The target is a bacterial DinB-like domain-containing protein.

Target sequence: MTPSAPEALPVLSRTPGTLDALLRGLGSGWTERREGPGTWSPREVVGHLLDAERVNWLPRLRAILHGDGVFPPFDRSAHLETYREWTLDDLLDAFAAERTRSLDELAGFRLSPADLERQGTHPEFGTVTAGQLLATWAVHDLDHLVQITRTMAGGSREAVGPWRAYLRVLENGDG

Starting nanobody, numbered sequentially along the chain: QVQLQESGGGLVQPGGSLRLSCAASGTTLSRKSLGWYRQAPGKERELVASIYPKDMASYAESVEGRFTISRDNVKNTLYLQMNSLKPEDTAMYYCRDWRSNSWGQGTQVTVSS

Co-folded model of the target and the binder:
Amino acid sequence: MTPSAPEALPVLSRTPGTLDALLRGLGSGWTERREGPGTWSPREVVGHLLDAERVNWLPRLRAILHGDGVFPPFDRSAHLETYREWTLDDLLDAFAAERTRSLDELAGFRLSPADLERQGTHPEFGTVTAGQLLATWAVHDLDHLVQITRTMAGGSREAVGPWRAYLRVLENGDG
Amino acid sequence: QVQLQESGGGLVQPGGSLRLSCAASGTTLSRKSLGWYRQAPGKERELVASIYPKDMASYAESVEGRFTISRDNVKNTLYLQMNSLKPEDTAMYYCRDWRSNSWGQGTQVTVSS
Repeated sequence: MTPSAPEALPVLSRTPGTLDALLRGLGSGWTERREGPGTWSPREVVGHLLDAERVNWLPRLRAILHGDGVFPPFDRSAHLETYREWTLDDLLDAFAAERTRSLDELAGFRLSPADLERQGTHPEFGTVTAGQLLATWAVHDLDHLVQITRTMAGGSREAVGPWRAYLRVLENGDG
Repeated sequence: QVQLQESGGGLVQPGGSLRLSCAASGTTLSRKSLGWYRQAPGKERELVASIYPKDMASYAESVEGRFTISRDNVKNTLYLQMNSLKPEDTAMYYCRDWRSNSWGQGTQVTVSS
């Protein structure tokens, strides 16, 4: 069975608290690290999560359930300008608030198993389902948590000395 | 300590307008992430409008286009302008400061003919 709304909800509901516990109060030496040129810092990743929360997940679900099924385009890098002057605390607060609104709206749809099979049109992937969209939403949270933790760890590659041989997160030596 | 006090509720006919205020003490509201919630009888509290740094705003779908959140940094007050009111907007309205997790005591909005 593909993940349903009940299976995605536990992950979605926990992401704001997880980000908060991991990131709030850390110095910029952790939160502004980058894996390399053109990559995002942990703060910018939270900005991306906020932007996707505002313009991606529920707008696409609404298109499947109540519209023509055609997904709006999503600019994956717009957050870099939109939230450029926002602090990490601002981003964490806003993301938590927007996730609350998102989960309230999601609950209000009262999705059935049949609703999860309804189709939409992704601009790149073509035909997808509401169930795939919801599963992707939850895994997207996890993917960006990996990105954040990998970025933070990578900046300490030299500091851990020989222990880097035991740390899988540091196995990518070029990057 | 943070204290929030809502005002401006009342009885209004469908299609009417109200402006809610949330006065703050113990904190400044500038640049904060703040929200308006509402709770109808027998229902859970729901977030209806949020305001963020640079006055970026978000709205629940049920109120978008009709409600406007704003703040006055000089008066240290958050506002909710509610236009085109409907009976389903009837609820107790609360303001919230996310950072301090503070709530006001609420102001009642009743929309009926």

Every structure and binding outcome described here comes from computational prediction rather than measurement.

## Design 1: positions 53 and 58

What happens when the binder has valine in place of Pro53 and arginine in place of Ser58, both in CDR2?

Result: The pair is predicted to diminish binding, so the starting design remains the incumbent. Valine keeps proline's contacts with target Trp86 and Asp90. Serine hydrogen-bonds to target Arg54 and Glu98, whereas arginine forms a salt bridge with Glu98 but lies near the target's positive Arg54 and Arg101. Binder Ala57 also loses its backbone hydrogen bond to Arg54. Repulsion may outweigh the new bridge, though neither substitution is tested alone.

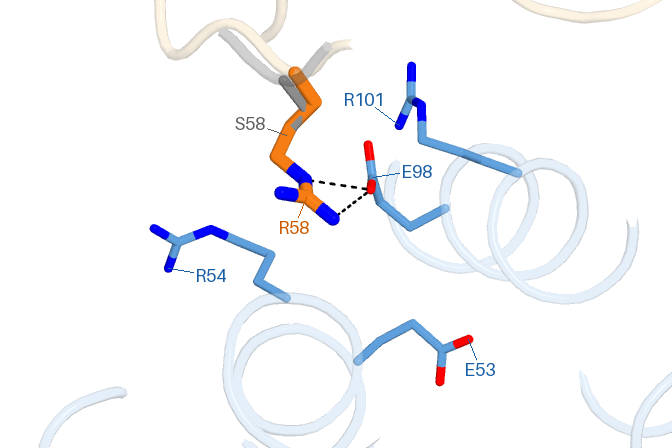
Arginine (orange) in place of binder Ser58 (gray), with target Glu53, Arg54, Glu98 and Arg101 in blue. The close-ups each come from a single predicted structure, whose polar contacts are dashed; some don't hold up in repeat predictions, and the text doesn't count them.

## Design 2: position 58

How does the binder fare with tryptophan in place of Ser58?

Result: This is predicted to destabilize the complex severely. No reliable binding arrangement emerges. The bulky ring probably cannot fit where serine's small hydroxyl reaches target Arg54 and Glu98.

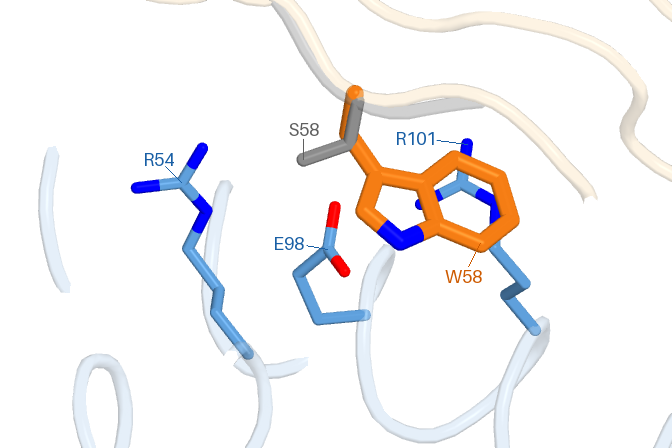
Tryptophan in place of binder Ser58, overlaid on the earlier pose with target Arg54, Glu98 and Arg101.

## Design 3: positions 31 and 50

What follows from threonine in place of Arg31 in the binder's CDR1 and threonine in place of Ser50 in CDR2?

Result: Together they are predicted to boost binding, and this design becomes the incumbent. Position 31 gives up marginal contact with target Glu85 and Asp90, and position 50 loses its hydrogen bond to target Arg101. Neither threonine makes a lasting contact, but the binder shifts: its Tyr52 leaves target Ala94 and gains a hydrogen bond to target Arg54, while its Pro53 reaches Ala94. The benefit may come from this repositioning and cannot be assigned to either substitution.

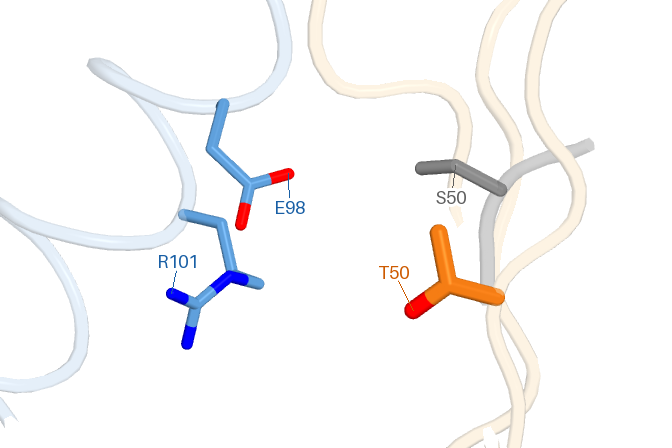
Threonine in place of binder Ser50, with target Glu98 and Arg101.

## Design 4: position 33

Does alanine in place of Ser33, in the binder's CDR1, make a difference?

Result: It is predicted to diminish binding sharply. Both residues only graze target Ala94 and Ala97, so the contacts do not explain why removing a hydroxyl costs so much.

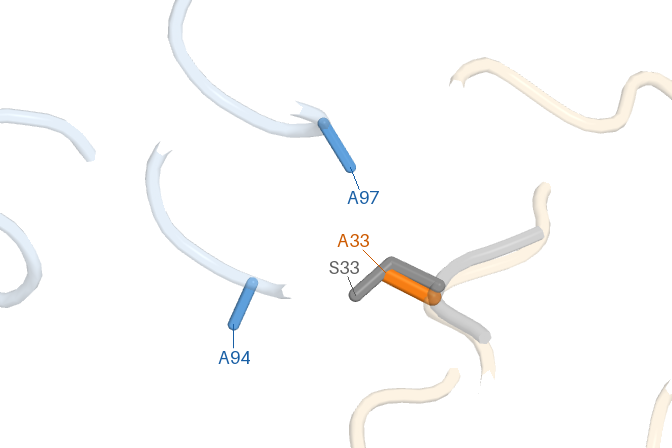
Alanine in place of binder Ser33, with target Ala94 and Ala97.

## Design 5: position 96

What is the effect of glycine in place of Arg96 in the binder's CDR3?

Result: Glycine is predicted to destabilize the complex. Arginine's salt bridge to target Asp104 disappears, and glycine has no side chain to offer instead. The binder shifts, its Thr50 gaining a hydrogen bond to target Arg101 as its Tyr52 loses one to target Arg54. The missing charge pair is a plausible cause.

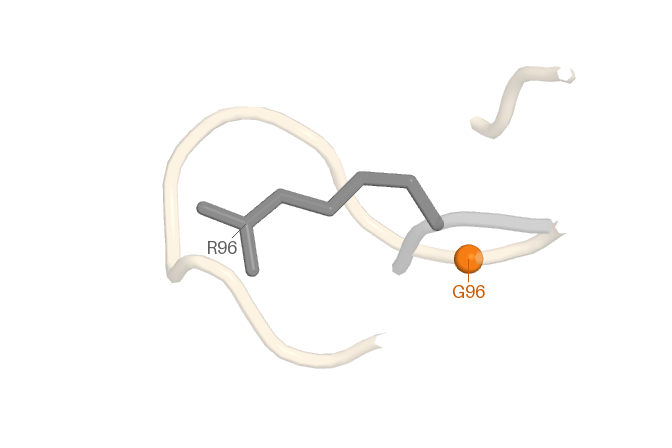
Glycine in place of binder Arg96, with the old binder overlaid on the new pose.

## Design 6: position 96

What about methionine in place of binder Arg96?

Result: This substitution is predicted to diminish binding greatly. Methionine is long but uncharged, and makes no steady contact to replace the bridge to target Asp104. The binder again shifts and trades the same hydrogen bonds. Length alone seems unable to stand in for arginine.

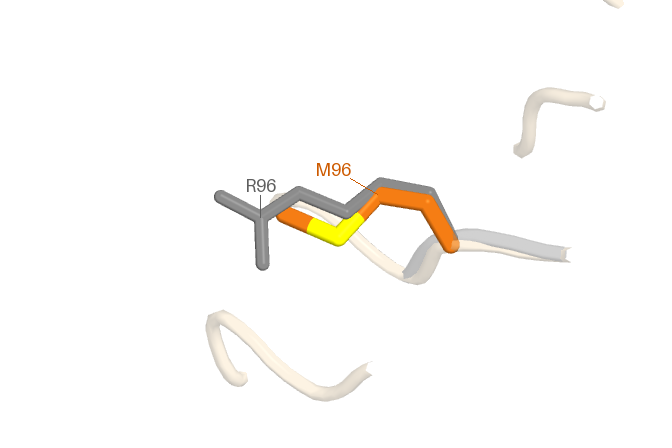
Methionine in place of binder Arg96, with the old binder overlaid on the new pose.

## Design 7: position 33

How does the complex respond to aspartate in place of binder Ser33?

Result: Aspartate is predicted to destabilize the complex strongly, leaving no dependable pose. Serine sits by target Ala94 and Ala97, on a helix that also carries Asp93 and Glu98. A negative charge may be unwelcome there, but since alanine also fares badly, the requirement seems more specific to serine.

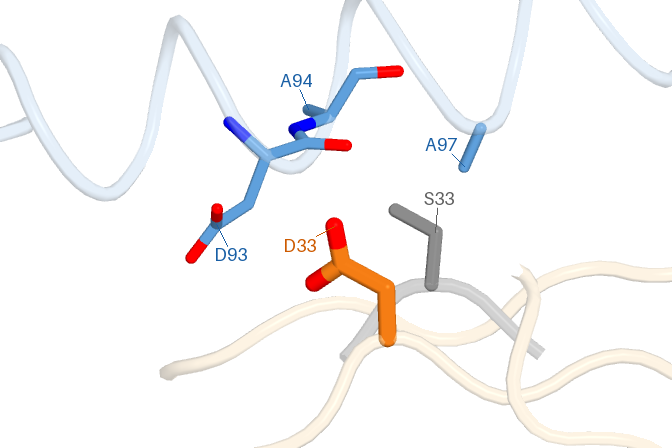
Aspartate in place of binder Ser33, with target Asp93, Ala94 and Ala97.

## Design 8: positions 98 and 99

What if the binder's CDR3 carries glutamate in place of Trp98 and phenylalanine in place of Arg99?

Result: The combination is predicted to diminish binding drastically, and the binder cannot be placed with confidence. In the incumbent, tryptophan lies against target Ala97, Thr100 and Arg101, while arginine pairs with target Asp93 despite the nearby target Arg24. Losing either the broad aromatic surface or the salt bridge could be responsible.

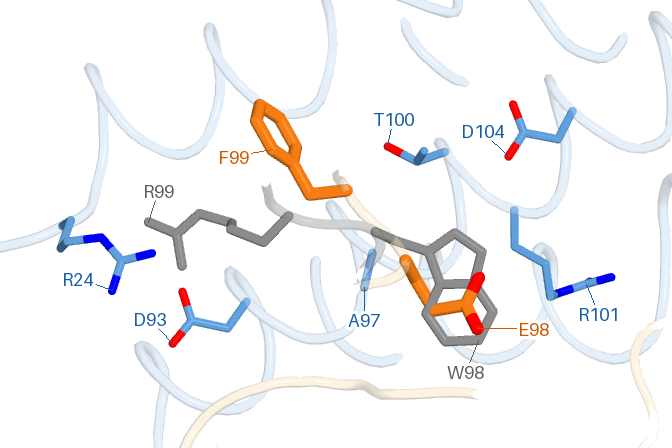
Glutamate in place of binder Trp98 and phenylalanine in place of Arg99, overlaid on the earlier pose with target Arg24, Asp93, Ala97, Thr100, Arg101 and Asp104.

## Design 9: position 96

Where does threonine in place of binder Arg96 lead?

Result: Threonine is predicted to destabilize the complex. Short and neutral, it loses the bridge to target Asp104, and the binder shifts. All three replacements share this loss, suggesting that arginine's charge helps hold the incumbent's pose.

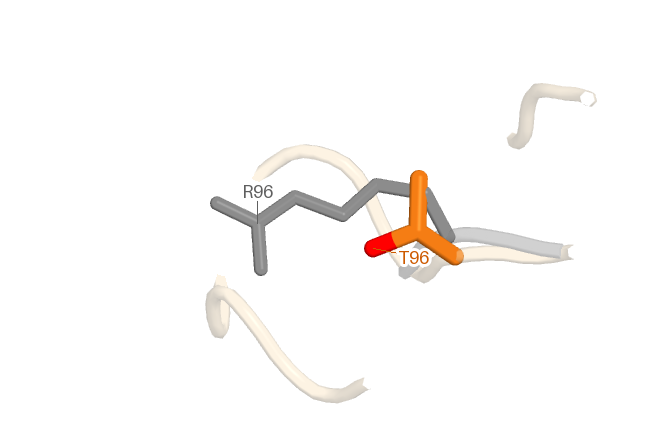
Threonine in place of binder Arg96, with the old binder overlaid on the new pose.

## Design 10: positions 33 and 53

What comes of giving the binder arginine in place of Ser33 and glutamine in place of Pro53?

Result: These substitutions are predicted to diminish binding steeply, with no trustworthy pose to inspect. Proline's compact ring rests on target Trp86, Asp90 and Ala94 in the incumbent, with serine beside the same helix. Two longer side chains may crowd this surface, though their effects cannot be separated.

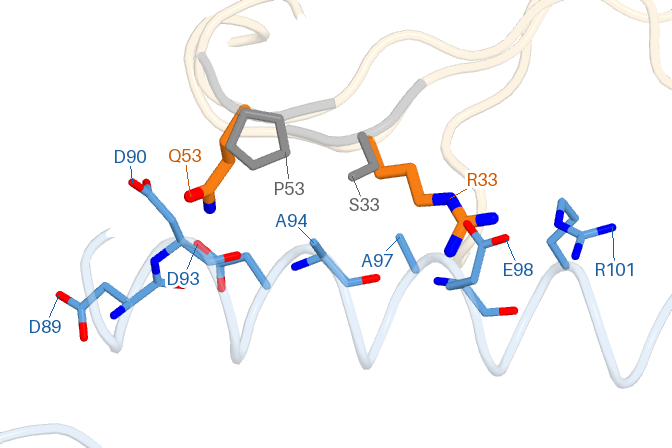
Arginine in place of binder Ser33 and glutamine in place of Pro53, overlaid on the earlier pose with target residues including Asp90, Asp93, Ala94 and Ala97.

## Design 11: position 52

What does histidine in place of Tyr52 do in the binder's CDR2?

Result: Histidine is predicted to stabilize the complex, and it joins Thr31 and Thr50 in the new incumbent. It keeps tyrosine's packing against target Trp86 and Glu98 and the hydrogen bond to Glu98, while exchanging target Arg54 for Ala94. As the pose shifts, binder Ser33 meets target Asp93 and hydrogen-bonds to the Ala94 backbone, and binder Leu47 reaches target Thr100. The smaller ring may let the binder settle against this helix, offsetting a lost salt bridge between binder Lys54 and target Asp90.

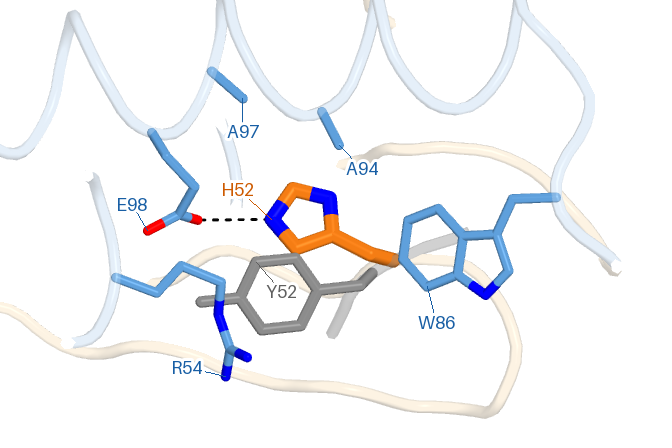
Histidine in place of binder Tyr52, with target Arg54, Trp86, Ala94, Ala97 and Glu98.

## Design 12: positions 53 and 58

How does this incumbent respond to methionine in place of Pro53 and arginine in place of Ser58?

Result: The two are predicted to diminish binding. Methionine keeps contact with target Trp86 but trades Asp90 for Glu85. Arginine replaces serine's hydrogen bond to target Glu98 with a salt bridge, again close to target Arg54 and Arg101. Repulsion would fit both designs containing Arg58, but both also remove the proline.

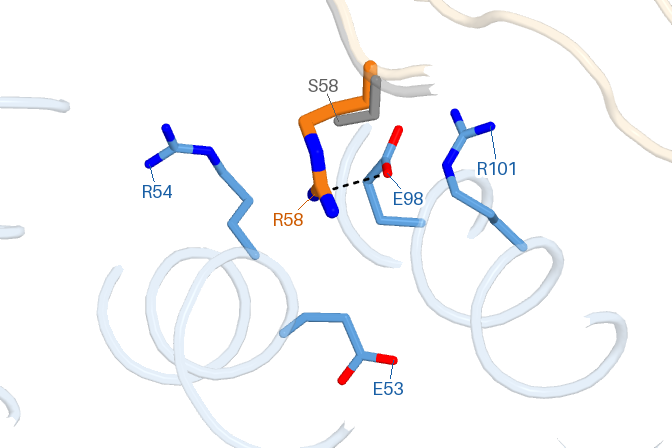
Arginine in place of binder Ser58, with target Glu53, Arg54, Glu98 and Arg101.

## Design 13: positions 31 and 57

What happens with glycine in place of Thr31 in the binder's CDR1 and isoleucine in place of Ala57 in CDR2?

Result: This pairing is predicted to boost binding, and both substitutions pass into the incumbent. Before and after, position 31 only brushes target Asp90, as position 57 does target Arg54. Binder Ser33 even loses its hydrogen bond to target Ala94, so the contacts leave the gain unexplained.

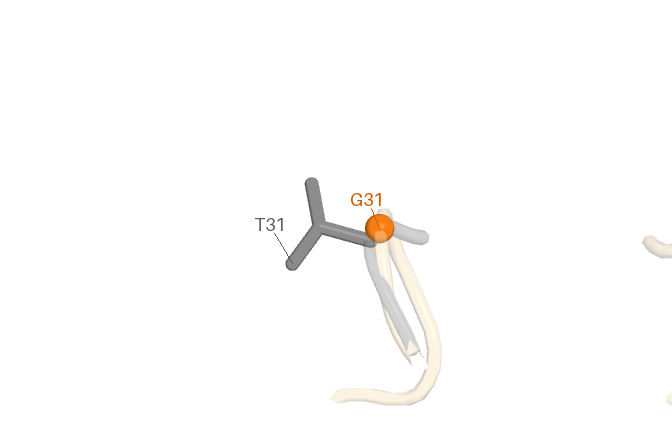
Glycine in place of binder Thr31.

## Design 14: positions 33 and 59

How does the binder do with tyrosine in place of Ser33 and, in CDR2, phenylalanine in place of Tyr59?

Result: The change is predicted to destabilize the complex severely, and no convincing pose is found. In the incumbent, serine nestles against target Asp93, while Tyr59 scarcely reaches target Arg101. Earlier designs make position 33 the likelier cause, although phenylalanine may contribute.

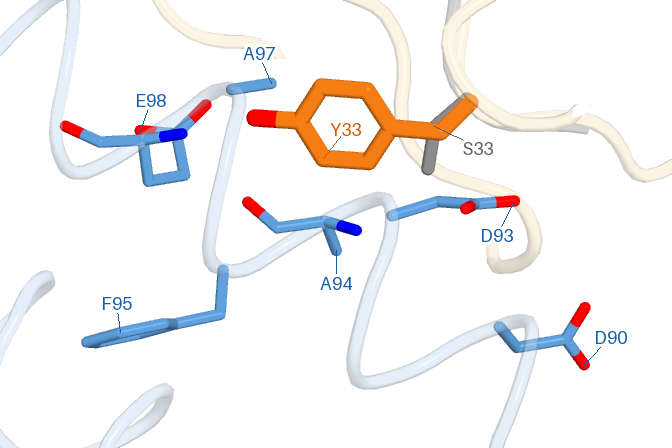
Tyrosine in place of binder Ser33, overlaid on the earlier pose with target residues including Asp93, Ala94 and Ala97.

## Design 15: positions 58 and 59

What follows when the binder has valine in place of Ser58 and glutamate in place of Tyr59?

Result: Binding is predicted to stay about the same, and the incumbent is kept. Valine loses serine's hydrogen bond to target Glu98 but rests against Glu98 and target Arg101, with a backbone hydrogen bond to the latter. Position 59 remains peripheral. Compact packing may compensate for the missing hydroxyl.

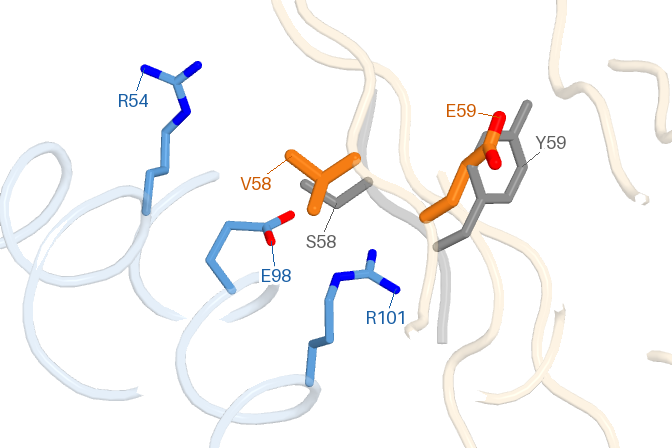
Valine in place of binder Ser58 and glutamate in place of Tyr59, with target Arg54, Glu98 and Arg101.

## What the predictions favor

Design 13 is the overall best. Its Gly31, Thr50, His52 and Ile57 are together predicted to boost binding greatly over the start, with a confidently modelled interface.

Final sequence: QVQLQESGGGLVQPGGSLRLSCAASGTTLSGKSLGWYRQAPGKERELVATIHPKDMISYAESVEGRFTISRDNVKNTLYLQMNSLKPEDTAMYYCRDWRSNSWGQGTQVTVSS

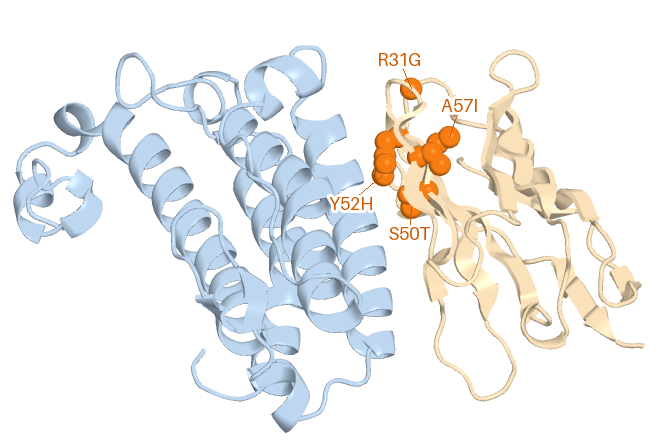
The final complex, with the target pale blue, the binder pale orange and side chains that differ from the start as orange spheres.

The predictions favor a binder that surrounds target Glu98 with modestly sized hydrogen-bonding side chains, here Thr50, His52 and Ser58, and covers target Trp86 with His52, Pro53 and Met56. The binder's Trp98 and framework Tyr37 and Leu47 supply aromatic and aliphatic packing along the target helix from Asp93 to Arg101, while its positive Arg99 pairs with target Asp90 and Asp93.

They also favor keeping binder Ser33 and Arg96, although the latter is tested only in an earlier pose and its salt bridge is not among the final contacts. Position 58 appears to suit a compact residue, serine or perhaps valine. The changes to avoid, on these predictions, are replacing Ser33, neutralizing Arg96, removing Trp98 and Arg99 together, and putting tryptophan, or probably arginine, at position 58 beside target Arg54 and Arg101.